# Variants of a nanobody designed against a putative aldolase

The target is a putative 4-hydroxy-4-methyl-2-oxoglutarate aldolase.

Target sequence: MLKQFEGLSTPLVADACVRLGVGVRVAPVGVAAVTAGARVAGRVLPVRHYGSVDVFLEVYGAARDGDVLVIDNGGRTDEACIGDLAVLEARAAGVAGIVVWGLHRDTPELVEIGLPVFSYGALPLGPLRLDGREPEALVSARVGPHLVTAGDVVFADADGVLFVPADRAEEVLETAAGIARTERAQAERIAAGDTLRGQTRFDEYLELRAARPGYSFRQHLRTVGGAIEE

Starting nanobody, numbered sequentially along the chain: EVQLLESGGGEVQPGGSLRLSCAASGFTGKIVFMSWYRQAPGKQREWVSTIYDGGYILYAESVKGRFTISRDNAKNTLYLQMSSLRAEDTAVYYCAAFSRDDATTDDDLYWGQGTLVTVKP

Predicted starting complex, target first:
């Protein structure tokens, strides 16, 4: 299932979700891979950070090979909750990658370690506070407006991070692969000069639109017999 | 309409056992996980245990080794087997269910009315 993400992308997964009627939960804008080009997909292993590394060590006891650690640090911008030692420990536990609702540090070390890490940026300062540990610290994690759970799969690449229910992931990935093939074929047509403007008879659309108030591009595509996916 | 109905509460001697049940009905979204919470008089509600529909289980430290959570997915029924009960376990126990509508991403946490467990002094 997760090998199926190879050769795909988060936009393809998102488009598949829309096609299938699966609500798309996207991490807020700004999340990025620490190492350029890093990618990961896997079962979510959620954790709520409260200022102490012990919660990470605790969650690794539940980790399975290929899990992606999802760390909820409240989106804080005044501390980094993850650094090189915690990432090395995650890798030793079989974690395939890390997504942080918060910040990281030790960027050169993280690049050298090579485990995919996605965060909202770098900050040199670790936690100076210790909140109360929530009893549910291992039950779920918030990423922006989304509550993510161990019943989810996460996908992450250069375009961002998104979550889908695990029991829908295989269907989503199969659909995404189909979309990818169609888009690849269209890209080849465009590169060979068979442009979208030509395929849609766009100049005709403009003429009809000028003559008929309310004539939409969607109406036009139905009459053309479109090669363009919506 | 969504309903969570707890049962099985009662009085018990220290060291005794009780089994709580929670029947879930009326859900249109997927039940992702179900949980037990408890609230002692004058205290805030505290999390006790969670079970996912796939069987992943988590316990609060205060109940590990004494309580066992289980779920019958076919009946949408949650259970809590409590043993080695102590006075500090006296509380109203609440069933909760986290449900997600896959189509809209809407998330809801639903609560039952609670069932009282009293461990005699």
């Amino acid at each position: 299932m997760l090998k199926q993400f190879e050769g795909l992308s988060t936009p393809l997964v998102a488009d598949a979700c829309v096609r299938l009627g699966v609500g798309v939960r996207v991490a807020p804008v700004g999340v990025a891979a620490v190492t350029a080009g890093a990618r990961v997909a896997g079962r979510v292993l959620p954790v709520r950070h409260y200022g102490s590394v012990d919660v990470f060590l605790e969650v690794y006891g539940a980790a399975r090979d290929g899990d992606v650690l999802v760390i909820d640090n409240g989106g804080r911008t005044d501390e980094a909750c993850i650094g090189d030692l915690a990432v090395l420990e995650a890798r030793a536990a079989g974690v395939a990658g890390i997504v942080v609702w918060g910040l990281h540090r030790d960027t050169p070390e993280l690049v050298e370690i090579g485990l995919p890490v996605f965060s909202y940026g770098a900050l040199p300062l670790g936690p100076l506070r210790l909140d109360g540990r929530e009893p549910e610290a291992l039950v779920s994690a918030r990423v922006g407006p989304h509550l993510v759970t161990a019943g989810d799969v996460v996908f992450a690449d250069a375009d961002g991070v998104l979550f889908v229910p695990a029991d829908r992931a295989e269907e989503v990935l199969e659909t995404a692969a189909g979309i990818a093939r169609t888009e690849r074929a269209q890209a080849e047509r465009i590169a060979a000069g068979d442009t979208l403007r030509g395929q849609t008879r766009f100049d005709e659309y403009l003429e009809l639109r000028a003559a008929r108030p309310g004539y939409s591009f969607r109406q036009h595509l139905r009459t053309v017999g479109g090669a363009i996916e919506e | 309409e969504v309903q969570l109905l707890e049962s099985g509460g009662g009085e018990v001697q220290p060291g005794g056992s009780l089994r709580l049940s929670c029947a879930a009905s009326g859900f249109t979204g997927k039940i992702v996980f179900m949980s037990w919470y408890r609230q002692a008089p004058g205290k805030q509600r505290e999390w006790v245990s969670t079970i996912y529909d796939g069987g992943y289980i988590l316990y609060a430290e205060s109940v590990k080794g004494r309580f066992t959570i289980s779920r019958d997915n076919a009946k949408n029924t949650l259970y809590l087997q409590m043993s080695s009960l102590r006075a500090e376990d006296t509380a109203v126990y609440y069933c909760a269910a986290f449900s997600r509508d896959d189509a809209t991403t809407d998330d809801d946490l639903y609560w039952g009315q609670g069932t009282l467990v009293t461990v005699k002094p």

All structures and outcomes below are computed rather than measured, and real binding may differ.

## 1. L58K and D102L

The predicted verdict on L58K with D102L is greatly reduced binding. In the parent, L58 in CDR2 rests against target L138 and V139. D102 in CDR3 forms a salt bridge with target R168 and a backbone hydrogen bond with target G23. The variant cannot be placed reliably. Either a charge beside hydrophobic residues or loss of the salt bridge could be responsible, and neither change is kept.

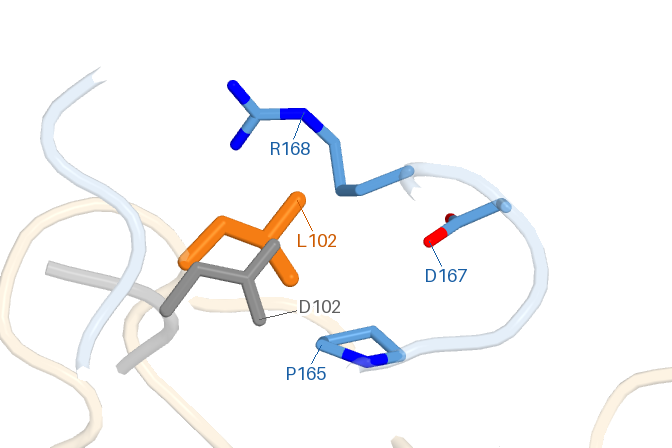
D102L overlaid on the parent's pose, with the old side chain in gray, the new one in orange and target P165, D167 and R168 in blue. These views use one predicted model apiece and draw its polar contacts as dashes; the description keeps to bonds found in a majority of the models.

## 2. F33A

On the matter of F33A, predicted binding suffers severely. The parent's CDR1 phenylalanine lies against target V139 and T149, whereas the variant has no dependable binding orientation. Alanine is probably too small to cover this patch, and F33 stays.

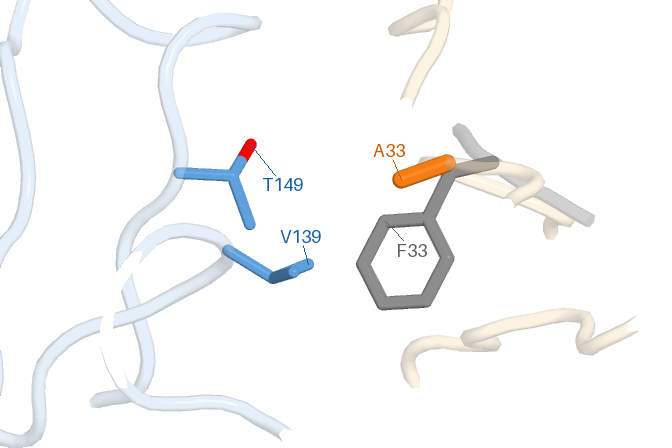
F33A beside target V139 and T149.

## 3. V32P and R100D

Introduced into this binder, V32P and R100D are a large setback for predicted binding. V32 in CDR1 only grazes target T149. R100 in CDR3, although close to the like-charged target R25, forms a salt bridge with target D152 and a hydrogen bond to the backbone of target L147. The variant yields no convincing complex and is dropped. Aspartate may repel target D152, but proline could also distort CDR1.

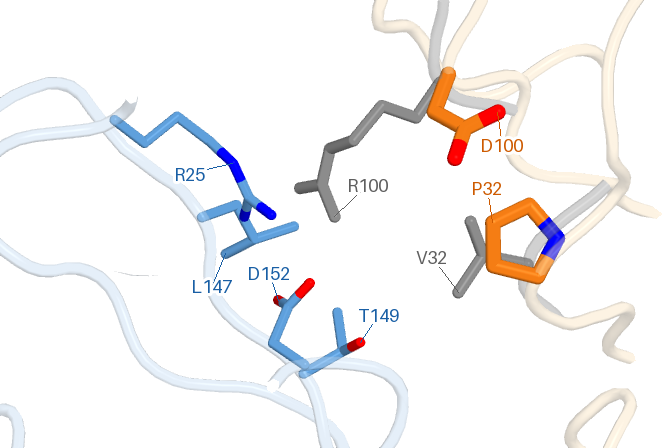
R100D and V32P overlaid on the parent's pose, with target R25, L147, T149 and D152.

## 4. T105Y

The computed verdict on T105Y is reduced binding. T105 in CDR3 sits against target G23 and R25. Tyrosine keeps these contacts, reaches target V24 and hydrogen-bonds to the backbone of target G23. The added contacts do not explain the decline, and the parent stands.

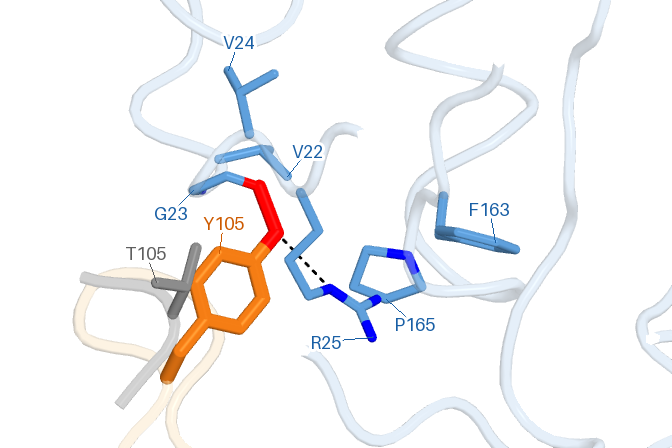
T105Y among target V22, G23, V24, R25, F163 and P165.

## 5. D53N

With D53N, modelled binding improves. Neither residue at this CDR2 position makes a persistent target contact, so the interface offers no direct explanation. Removing a negative charge at nearly constant size may help the loop's conformation or the overall electrostatics. This variant becomes the parent.

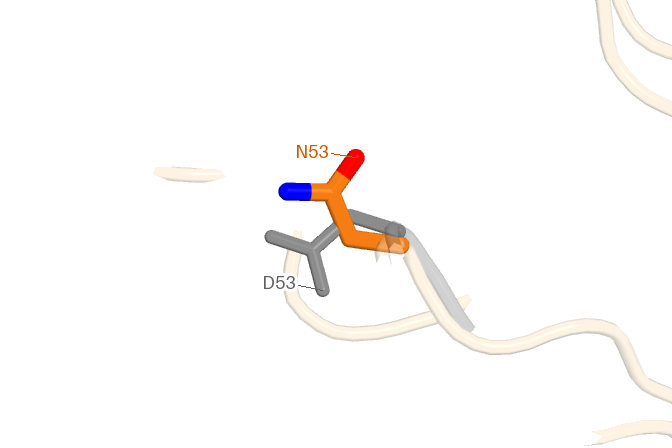
D53N, with no target residue near enough to be drawn.

## 6. D107S

Introduced into the new parent, D107S is an improvement for predicted binding. D107 in CDR3 brushes target L147, while serine has no lasting contact. Elsewhere, binder Y56 meets target R43, binder E61 meets target E58, and binder A103 gains a backbone hydrogen bond with target G23. Removing a charge beside a leucine may let the nanobody settle more favorably. D107S is carried forward.

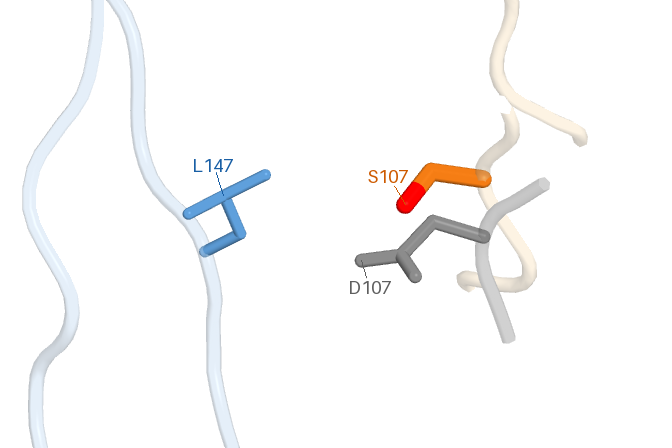
D107S beside target L147.

## 7. F98I

The verdict on F98I is a steep fall in predicted binding. F98 in CDR3 presses against target L147, and with isoleucine the complex becomes uncertain. Both side chains are hydrophobic, which suggests that the ring's reach or flat shape matters. F98 is retained.

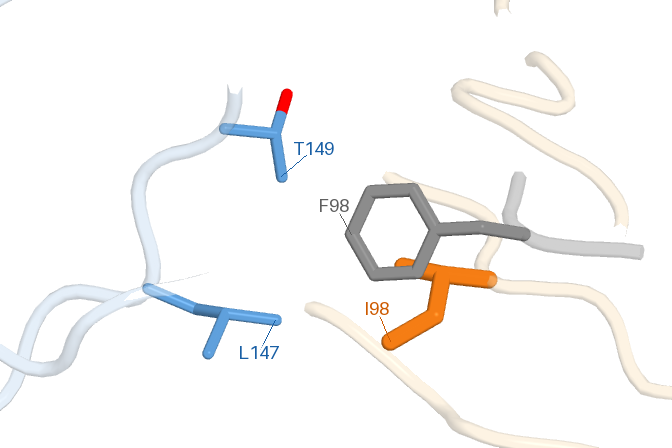
F98I near target L147 and T149.

## 8. T50F

On the matter of T50F, computed binding suffers greatly. T50 in CDR2 makes only light contact with target V139 in the parent, and the variant has no reliable placement. A phenyl ring might suit this hydrophobic surface chemically, but it probably lacks room. The change is discarded.

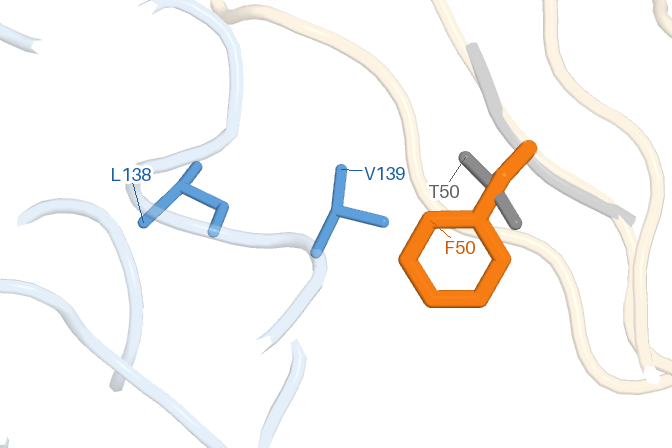
T50F overlaid on the parent's pose, with target L138 and V139.

## 9. G29K and L58I

Introduced together, G29K and L58I are an improvement for modelled binding. Position 29 in CDR1 has no stable target contact before or after. L58 lightly touches target A62 and L138 in the parent, and isoleucine extends this to target V139.

Meanwhile, binder Y37 loses contact with target E136, and binder Y52 loses both its hydrogen bond to the backbone of target A150 and its contact with target G151. These shifts do not clearly explain the gain, and neither change can be credited alone. Both enter the parent.

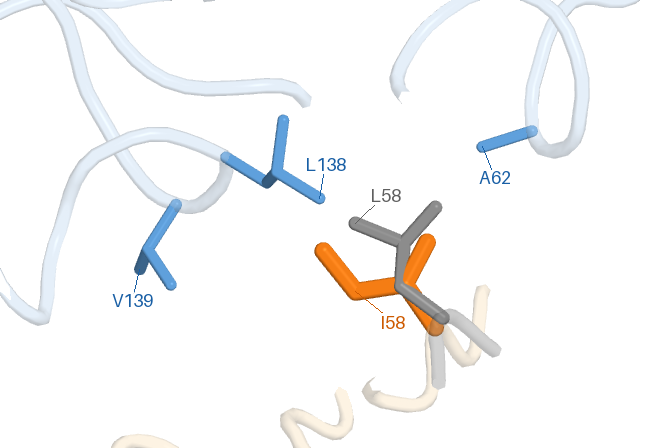
L58I beside target A62, L138 and V139.

## 10. T50W and A103Y

The predicted verdict on T50W with A103Y is much weaker binding. In the parent, T50 grazes target V139, and A103 in CDR3 bonds backbone to backbone with target G23. No trustworthy complex emerges for the variant, so the parent stands. Crowding at position 50 would agree with T50F, although tyrosine may also disturb CDR3.

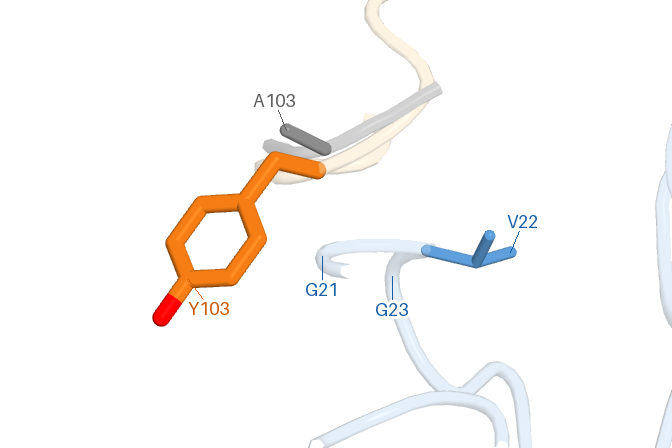
A103Y near target G21, V22 and G23.

## 11. F33T and Y52S

With F33T and Y52S, predicted binding is essentially unaffected. T33 keeps the contact with target T149 but loses target V139. In CDR2, Y52 hydrogen-bonds to the backbone of target V139 and lies against target T149 and A150, whereas serine only skims target A150 and G151.

New packing of binder K30, T50 and F98 against target D167, V139 and T149, respectively, may compensate. Position 33 evidently needs no ring in this combination, and branched threonine may supply coverage that alanine cannot. Neither change is adopted.

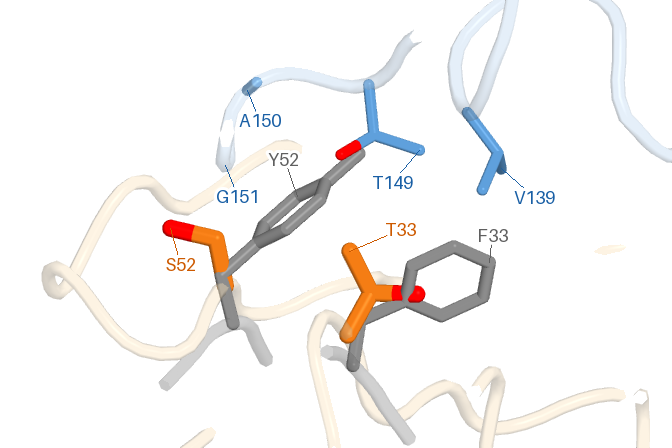
Y52S and F33T with target V139, T149, A150 and G151.

## 12. D102Y

Introduced into the parent, D102Y is a roughly neutral change for computed binding. The backbone hydrogen bond with target G23 persists. Tyrosine gives up the salt bridge with target R168, but replaces a like-charge approach to target D167 with a hydrogen bond and lies along target P165, D167 and R168.

Binder Y52 regains its bond to target A150 and its contact with target G151, and binder F98 meets target T149, while binder R100 loses its salt bridge with target D152. Gains and losses appear to cancel, and D102 stays.

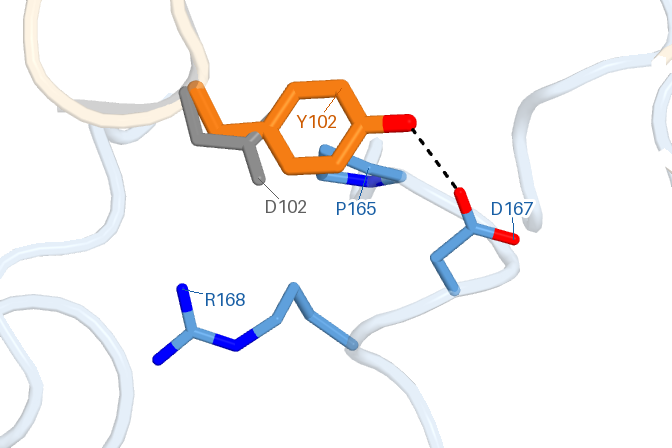
D102Y beside target P165, D167 and R168.

## 13. V32H

The modelled verdict on V32H is about the same binding. Histidine trades a marginal contact with target T149 for packing against target P165, and binder Y52 picks up target G151. The site seems to accept a larger side chain without benefiting, and V32 is retained.

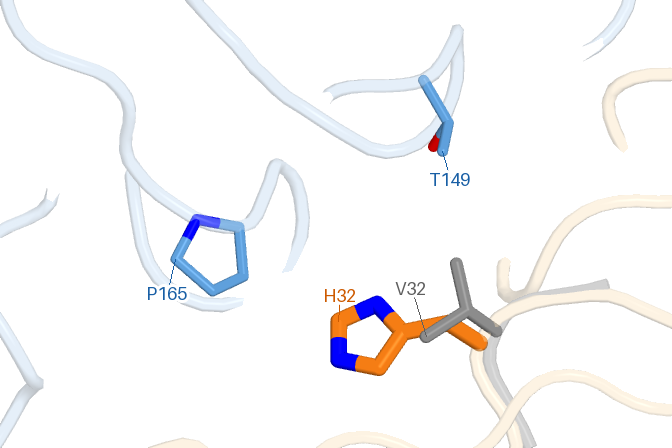
V32H with target T149 and P165.

## 14. I58V and T105S

On the matter of I58V with T105S, predicted binding suffers heavily. V58 still brushes target A62 but no longer reaches target L138 or V139. S105 keeps target R25 but loses target G23. Each side chain is only one carbon smaller, yet the lost packing plausibly outweighs the renewed contacts of binder Y52 with target A150 and G151. The two effects cannot be separated, and both changes are dropped.

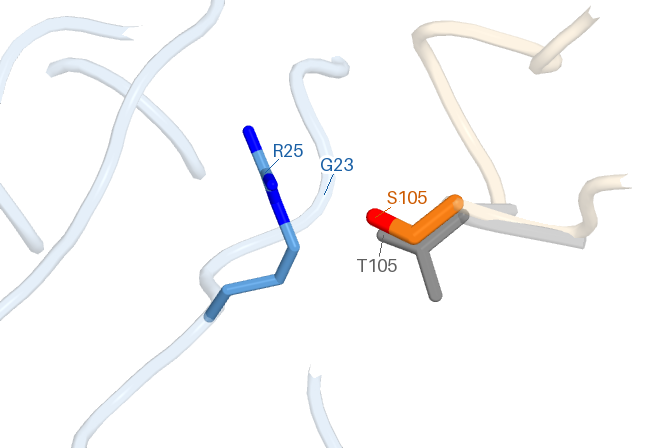
T105S beside target G23 and R25.

## 15. T105G

Introduced into this binder, T105G is a setback for predicted binding. Glycine loses the packing against target G23 and R25, although binder Y52 gains contact with target G151. Since tyrosine also fares worse, threonine's compact, branched shape seems to fit this site. T105 stays.

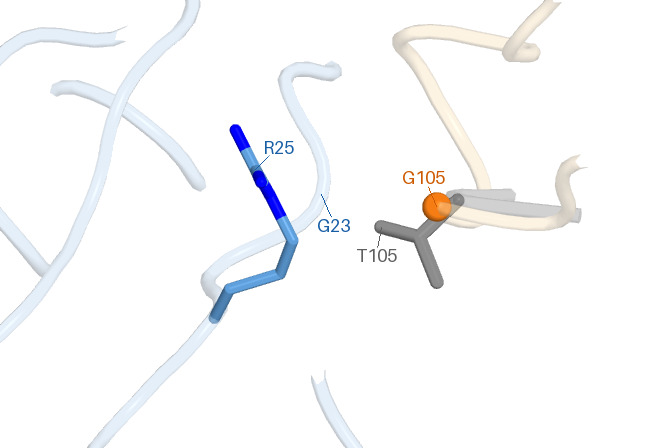
T105G beside target G23 and R25.

## Best design and what the predictions favor

The best design comes from trial 9 and carries G29K, D53N, L58I and D107S. It is predicted to bind far better than the start, and its interface is modelled with confidence.

Final sequence: EVQLLESGGGEVQPGGSLRLSCAASGFTKKIVFMSWYRQAPGKQREWVSTIYNGGYIIYAESVKGRFTISRDNAKNTLYLQMSSLRAEDTAVYYCAAFSRDDATTDSDLYWGQGTLVTVKP

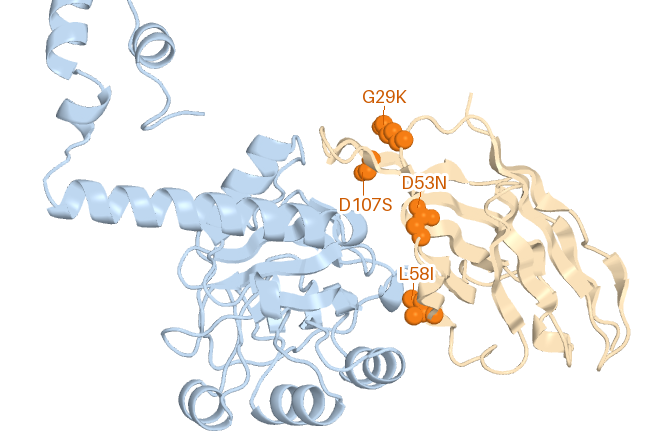
The final complex, with the target in pale blue, the binder in pale orange and the side chains changed by G29K, D53N, L58I and D107S as orange spheres.

The predictions favor a binder that covers target P135, L138, V139, L147, T149 and A150 with largely aromatic side chains, here binder F33, Y37, W47, Y52, Y56 and F98. The ring at 98 appears important, whereas F33 and Y52 can be exchanged together for threonine and serine.

In CDR3, the favored design has backbone hydrogen bonds from positions 102 and 103 to target G23, threonine at 105 against target G23 and R25, and arginine at 100 facing target D152. Binder K30 and D102 pair with target D167 and R168, although tyrosine serves about equally well at 102. Neutral polar residues are preferred to aspartate at binder positions 53 and 107, and isoleucine at 58 is favored in combination with lysine at 29.

The predictions disfavor bulky rings at binder position 50, alanine at 33, isoleucine at 98, and glycine or tyrosine at 105. Lysine or valine at 58 and aspartate at 100 also warrant caution, though that evidence comes only from paired changes.